Shaping a minibinder against a Bacillota cell surface protein

The target was a cell surface protein from Bacillota, or possibly one domain of it.

Target sequence: MDWKGSTSYQTQFNSAVSTWNNYKSGVIRKDAWNTINDVTISDYNEVSSTAGVTSSAGTIKFNTYQMDNFTSAQKRNVCTHELGHALGLAHNAKGDVMYAYVSSVTSLSANDKASYDASYKRY

Starting binder, 75 residues: QIYTVRVRIRRERLIEIERRLLALLAELARSRPDRARGMHHSFQHQVNPPVIEFVVEFRNEEGARAFARAAARLQ

In silico complex, binder last:
Amino acid sequence: MDWKGSTSYQTQFNSAVSTWNNYKSGVIRKDAWNTINDVTISDYNEVSSTAGVTSSAGTIKFNTYQMDNFTSAQKRNVCTHELGHALGLAHNAKGDVMYAYVSSVTSLSANDKASYDASYKRY
Amino acid sequence: QIYTVRVRIRRERLIEIERRLLALLAELARSRPDRARGMHHSFQHQVNPPVIEFVVEFRNEEGARAFARAAARLQ
């Protein structure tokens, strides 16, 4: 999966890429090759409870209205979570990176790893 | 033209209902690819609402209506 674009949370986004790549190396790369899994990242500002949105159309968008109020760990959580969706993962349980609510979890749980293994096998 | 369907899911039922909605989208794509052409779903990562939205965008109105009806029966 190749990514392009930019975000105000680039440091946390780069850490999130490393988190996924440390589990399956070489999968997420910046702007290297056009594939069906390419994703474009950007920011937006909306007064809502949403922190991030990932679409199967190949976009990740970060809501600055929410994200600007977050700790570094929460920013990393959102970035790691949205990359998980771009990798084909759905929502999981509390304590997982893929939990639907923002948290301070920044490392992959056993459930996150299992979901990624299943998604990776399909691709 | 884009036809958007928003399915509201109580957080207590999120995993159960979201899984079924993804299965409905997969079935629609298999049985009626003409209605599913160009459809995209999105996931929302939220601070703390009691209700989570599952959002699907269709390029075909009949696909959107079929999905909305099937989704309503899951609730």
């Amino acid at each position: 999966m190749d990514w392009k674009g930019s975000t105000s949370y680039q440091t946390q986004f780069n850490s999130a890429v490393s988190t996924w790549n440390n589990y399956k190396s070489g999968v997420i790369r910046k702007d290297a090759w056009n594939t069906i899994n390419d994703v474009t990242i950007s920011d937006y500002n909306e007064v809502s409870s949403t922190a991030g949105v990932t679409s199967s159309a190949g976009t990740i968008k970060f809501n600055t209205y929410q994200m600007d109020n977050f700790t570094s760990a929460q920013k990393r959580n959102v970035c790691t979570h949205e990359l998980g969706h771009a990798l084909g993962l759905a929502h999981n349980a509390k304590g997982d990176v893929m939990y639907a609510y923002v948290s301070s979890v920044t490392s992959l749980s056993a459930n996150d790893k299992a979901s990624y293994d299943a998604s990776y096998k399909r691709y | 033209q884009i036809y958007t369907v928003r399915v509201r899911i109580r957080r207590e039922r999120l995993i159960e209902i979201e899984r079924r909605l993804l299965a409905l989208l997969a079935e629609l794509a298999r049985s009626r690819p003409d209605r599913a052409r160009g459809m995209h779903h999105s996931f929302q990562h939220q601070v703390n609402p009691p209700v989570i939205e599952f959002v699907v965008e269709f390029r075909n109105e009949e696909g959107a209506r079929a999905f909305a009806r099937a989704a309503a029966r899951l609730q």

The site comprised a target strand from Ala51 to Ser55, helical residues including His81, Glu82 and His85, and loops carrying His91 and Tyr101. The binder laid its second strand along the target's strand. Every structure and outcome here was computed, and none was measured in an assay.

We began with p.Glu18Val, and predicted binding was greatly reduced. Glu18, in the binder's first helix, had packed against target His91 and hydrogen-bonded to its side chain and backbone. Valine's side chain cannot make such bonds, which may explain why no reliable pose emerged.

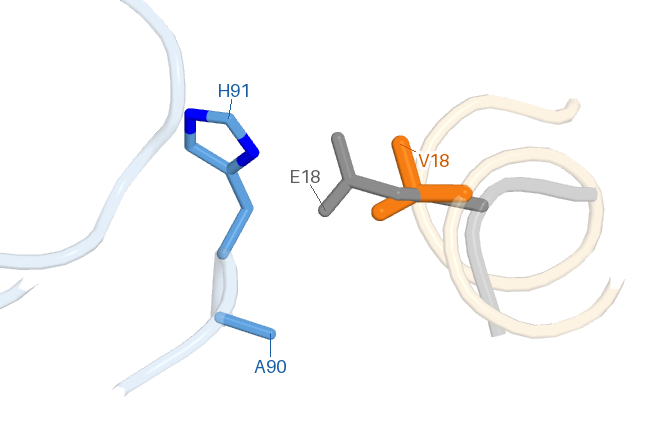
The p.Glu18Val mutation near target Ala90 and His91, with the old side chain gray, the new one orange and target residues blue. Each close-up shows one of several predicted models, with close polar atoms joined by dashes; some don't hold up in repeat predictions, and the text doesn't count them.

The p.Gln46Ser candidate paralleled the starting design in predicted binding and was not kept. This strand position lost its hydrogen bonds to target Ser49 and Thr50 but retained backbone pairing with Ala100 and Val102, suggesting that the backbone mattered more.

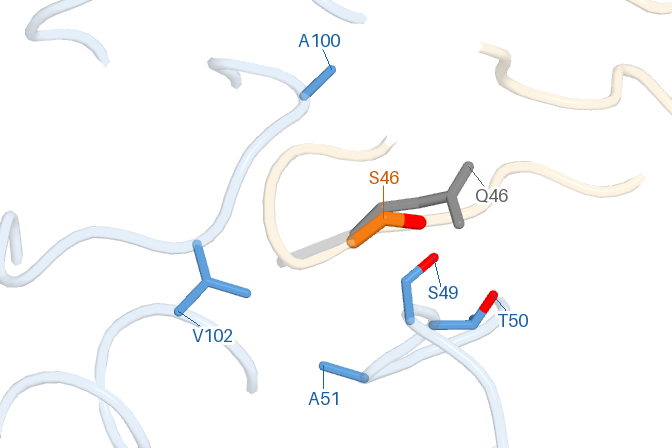
The p.Gln46Ser mutation with target Ser49, Thr50, Ala100 and Val102.

The binder was next changed by p.Ile15His, and predicted binding was impaired. Isoleucine in the first helix had rested against target His91 and Asn92, whereas histidine only grazed them. A polar ring probably filled that space less well.

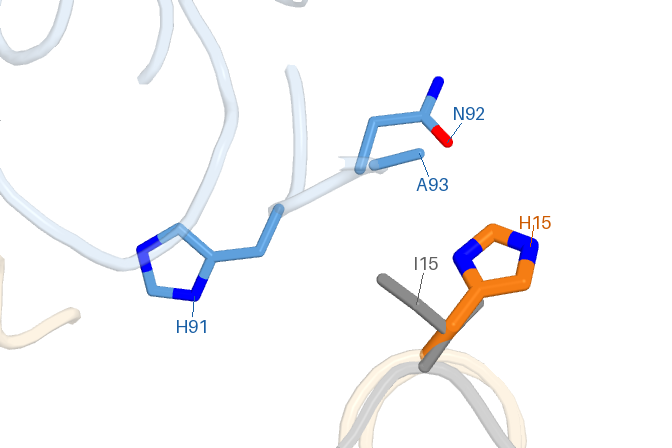
The p.Ile15His mutation with target His91 and Asn92.

With p.Glu18Met, p.His40Gln and p.Phe43Thr applied, expected binding fell sharply, and no dependable pose was found. The original residues had contacted the target at His91, at Ser56 and Ala57, and at His85, Ala90 and His91, respectively. With all changed together, none could be singled out.

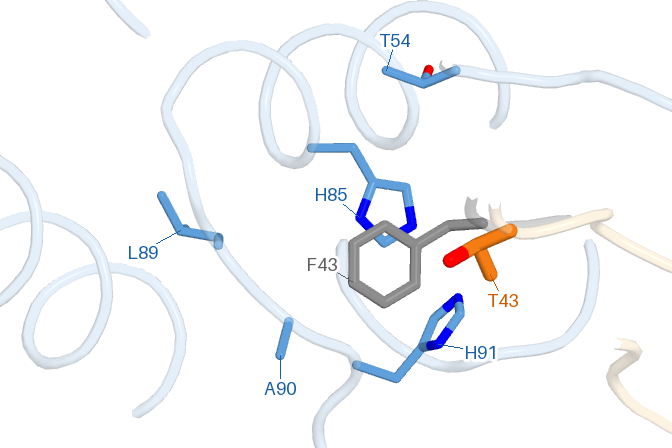
The p.Phe43Thr mutation with target His85, Ala90 and His91.

The p.Gln46His candidate underperformed the starting design in predicted binding. Histidine kept the backbone pairing and packed against target Tyr101, but lost the bonds to Ser49 and Thr50. Serine had lost those without penalty, so perhaps the bulky ring fitted poorly.

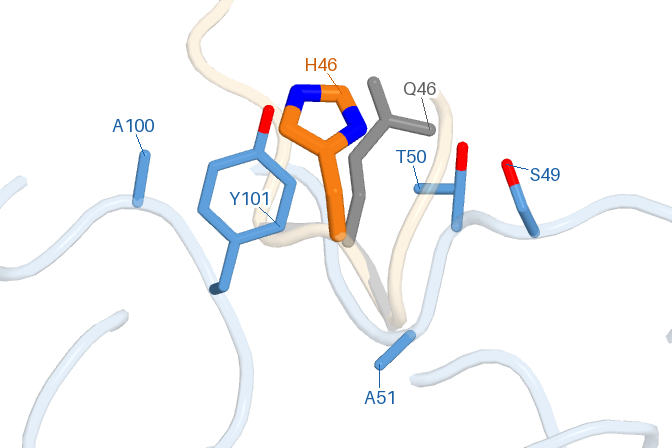
The p.Gln46His mutation with target Ser49, Thr50 and Tyr101.

Then came p.Phe43Asn, and predicted binding was severely impaired. Phenylalanine, in the second strand, had packed against target His85, Ala90 and His91 while its backbone paired with Thr54. Asparagine lost that pairing and merely brushed its surroundings, suggesting that the ring helped seat the strand.

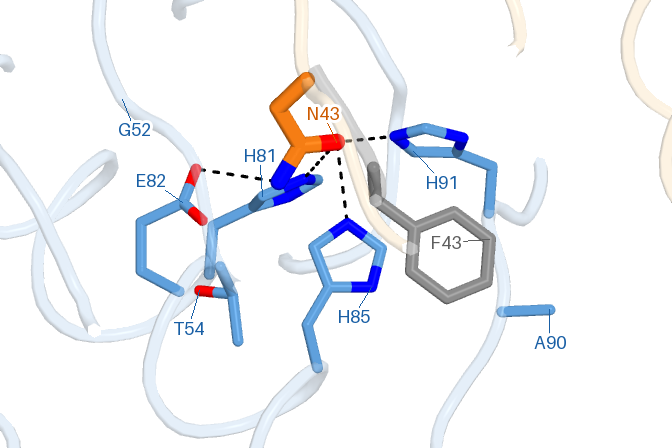
The p.Phe43Asn mutation with target Thr54, His85, Ala90 and His91.

With p.His40Arg, p.Ser42Phe and p.Phe43Tyr applied, predicted binding was enhanced, making this the best design so far. Arg40 gave up histidine's hydrogen bonds but still touched target Ala57. Phe42 covered target Val53 as well as Ser55, and Tyr43 preserved phenylalanine's contacts. The added hydrophobic packing may have helped, though no mutation was tested alone.

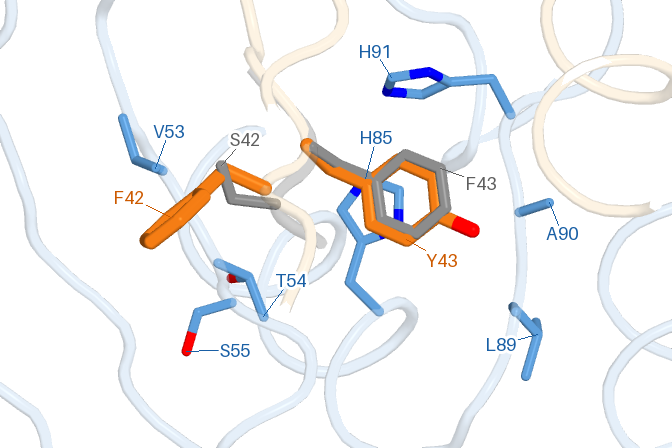
The p.Phe43Tyr and p.Ser42Phe mutations with target Val53, Ser55, His85 and His91.

The candidate carrying p.Arg19Tyr, p.Arg40Ala and p.His45Glu fell far below the best design so far in predicted binding. Tyr19 made no lasting contact, and Ala40 still touched target Ala57. His45, in the second strand, had nestled among target residues including Val78, His81 and Tyr101 and hydrogen-bonded to Glu82. Glutamate bonded to target histidines but lost most of that packing and put negative charge beside Glu82, a plausible cause of the drop.

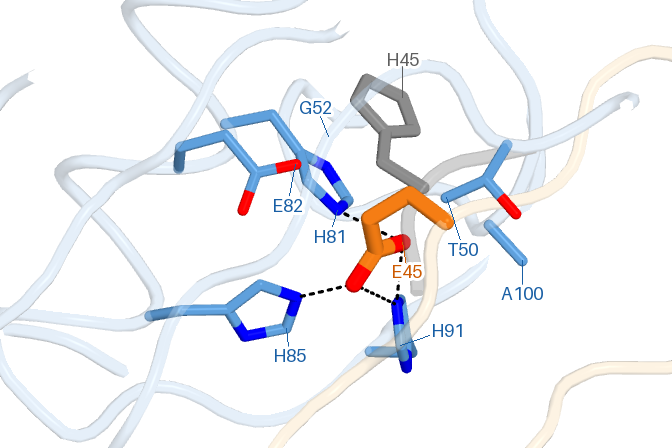
The p.His45Glu mutation with target His81, Glu82, His85 and His91.

Next came p.Arg11Ile, p.Phe42Met and p.Asn48Asp, and modelled binding was impaired. In the binder's loops, Ile11 still met target Tyr101, while Asp48 lost asparagine's faint contact with it. Met42 traded target Ser55 for Thr50. The pose shifted and binder His41 lost its backbone bonds to target Ser56, perhaps loosening the strand.

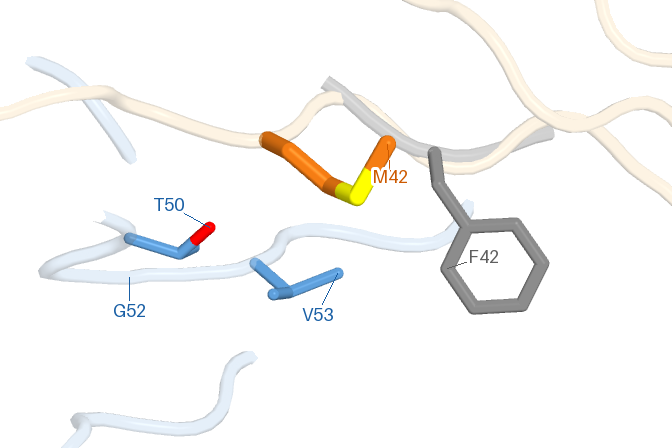
The p.Phe42Met mutation with target Thr50 and Val53, the old binder laid onto the new pose.

With p.Glu18Arg, p.Gln46Arg and p.Val47Ile applied, predicted binding dropped steeply, leaving no trustworthy pose. Binder Val47, in a loop, had packed against target Gln66 and Phe70. Reversing the charge that faced target His91 might have sufficed, but the other mutations could have contributed.

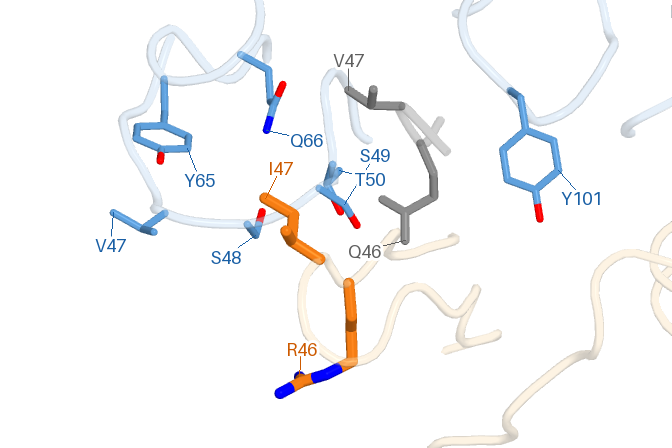
The p.Gln46Arg and p.Val47Ile mutations with target Ser49, Thr50 and Gln66, the variant laid onto the earlier pose.

The p.Glu18Leu candidate greatly underperformed the best design so far in predicted binding, also without a reliable pose. Like valine, leucine offered no side-chain hydrogen bonds to target His91, so hydrophobic bulk apparently could not replace the carboxylate.

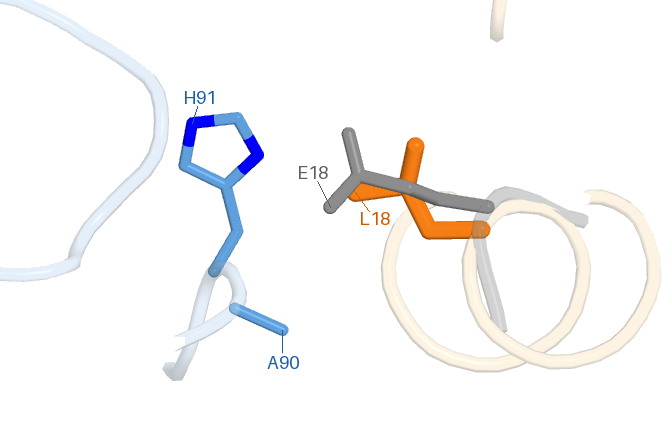
The p.Glu18Leu mutation with target Ala90 and His91.

The binder was changed by p.Ile15Leu, p.His41Tyr and p.Ile52Leu. Predicted binding improved, and this became the best design so far. Leu15 reached target His91 and Asn92, where isoleucine had by then touched only Asn92. Tyr41 kept the contacts with target Ser56, and Leu52, in the third strand, stayed against target Tyr101. Such small differences did not clearly explain the gain.

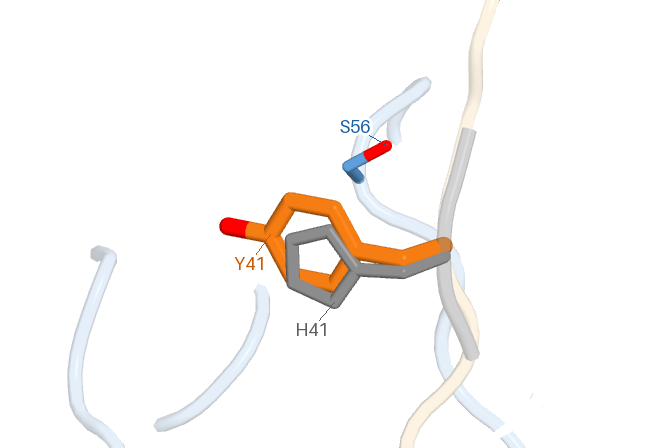
The p.His41Tyr mutation with target Ser56.

With p.Arg11Trp, p.Leu15Ala and p.Leu52Val applied, expected binding was greatly reduced. Trp11 added packing against target Tyr99, but Ala15 no longer reached His91 or Asn92, and Val52 left Tyr101. Binder His45 also lost its bond to target Glu82. Shortening both leucines may have cost more than tryptophan supplied.

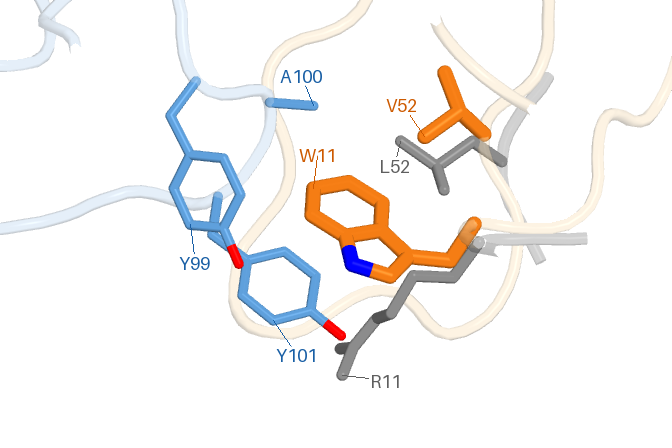
The p.Arg11Trp and p.Leu52Val mutations with target Tyr99, Ala100 and Tyr101.

The candidate with p.Arg11Leu, p.Arg40Met and p.Tyr43Glu trailed the best design so far by a wide margin in predicted binding. Leu11 and Met40 added contacts with target Tyr99 and Ser55, respectively. Glu43 held target Thr54 and His85 but lost Ala90 and His91, and binder His45 lost its bond to target Glu82. As with asparagine, the missing ring was a likely factor.

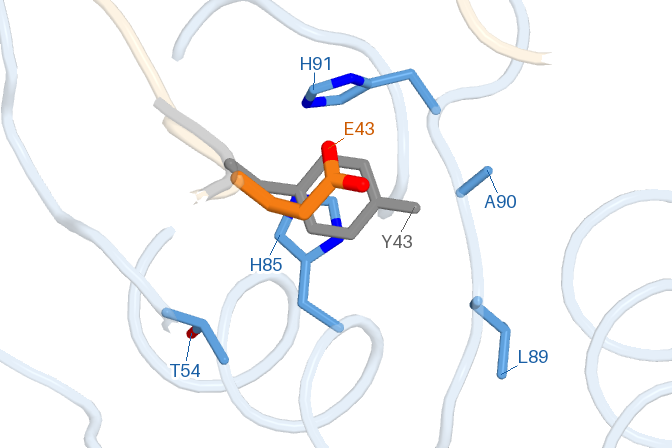
The p.Tyr43Glu mutation with target Thr54, His85, Ala90 and His91.

The binder then received p.Pro49Ala, and predicted binding was enhanced, giving a new best design so far. Alanine gave up proline's packing against target Ser49 and Tyr101 but kept the backbone bond to Tyr101. Binder Gln44 gained a backbone bond to target His91, while other contacts faded. A more flexible loop may have settled better, though the contacts left the reason unclear.

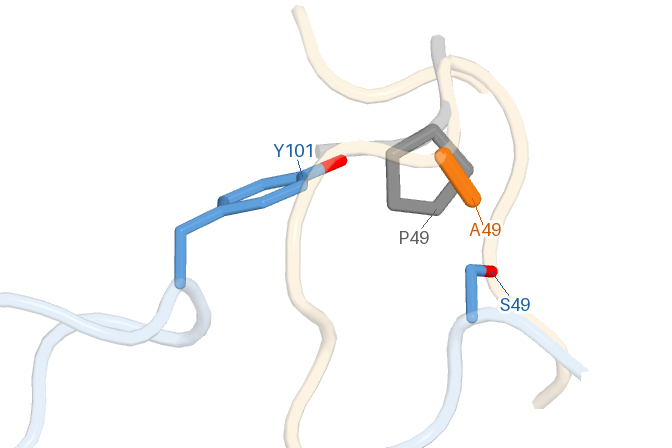
The p.Pro49Ala mutation with target Ser49 and Tyr101.

With p.Gln46Asn applied, binding was predicted to hold about level, and glutamine stayed. The shorter amide lost target Thr50 but kept its bond to Ser49 and the backbone pairing, consistent with the tolerance for serine.

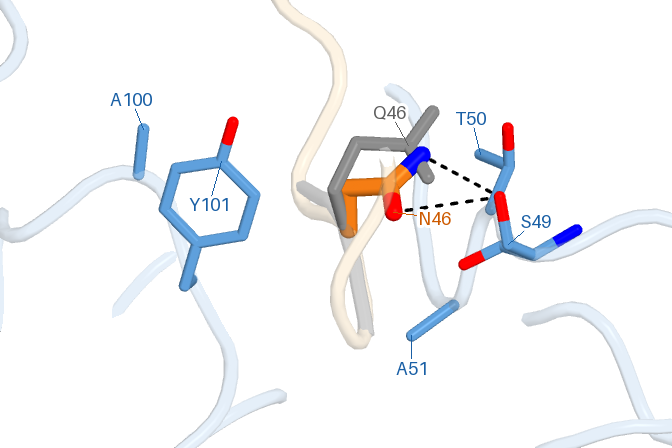
The p.Gln46Asn mutation with target Ser49, Thr50 and Tyr101.

The candidate with p.Arg40Lys, p.Phe42Pro and p.Gln46Gly underperformed the best design so far in predicted binding. The pose shifted: Lys40 moved from target Ala57 to Val53 and Ser55, Pro42 moved to His91, and Gly46 lost its backbone pairing. Binder Met39 replaced Tyr41 opposite target Ser56. Proline and glycine both tend to destabilize strands, which may explain the slip.

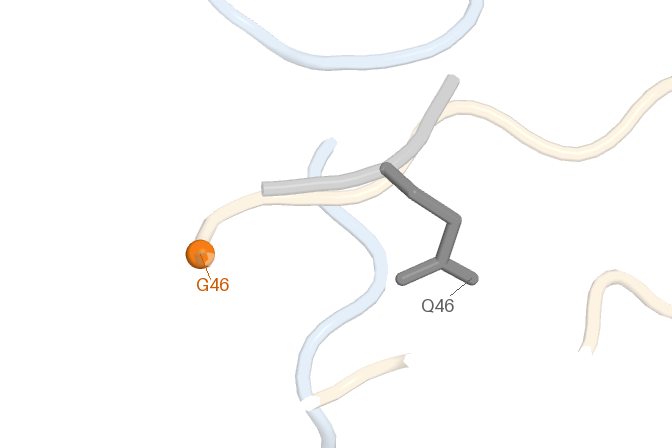
The p.Gln46Gly mutation, with the old binder laid onto the new pose.

The best design overall carried p.Ile15Leu, p.His40Arg, p.His41Tyr, p.Ser42Phe, p.Phe43Tyr, p.Pro49Ala and p.Ile52Leu. Its predicted binding was far better than the start's, with a confidently modelled interface.

Final sequence: QIYTVRVRIRRERLLEIERRLLALLAELARSRPDRARGMRYFYQHQVNAPVLEFVVEFRNEEGARAFARAAARLQ

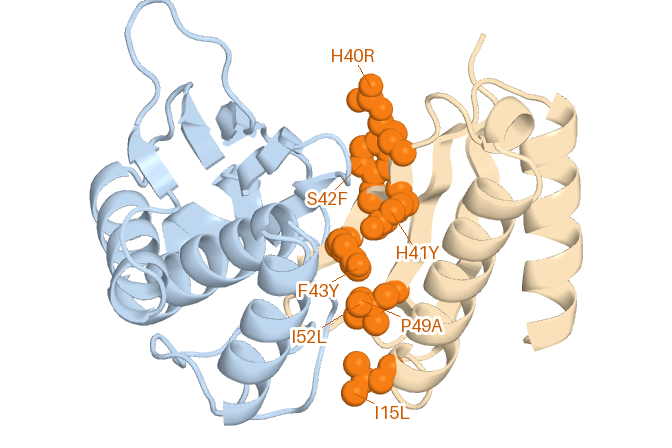
The final complex, target pale blue and binder pale orange, with side chains that differ from the start as orange spheres.

So what did this target want? The predictions favored a binder strand paired with the target's backbone through positions 41, 43, 45 and 46. They favored glutamate at binder position 18, bonded to target His91, and an aromatic ring at 43, against target His85, Ala90 and His91. Position 46 accepted glutamine, asparagine or serine, and alanine was preferred to proline at 49. On evidence from combined mutations, they also favored histidine at 45 beside target Glu82, phenylalanine at 42 over target Val53, and leucines at 15 and 52.

The predictions argued against hydrophobic replacements for Glu18, asparagine at 43 and histidine at 15 or 46. More tentatively, they discouraged negative charge at 43 or 45, shorter side chains at 15 and 52, and proline or glycine within the pairing strand.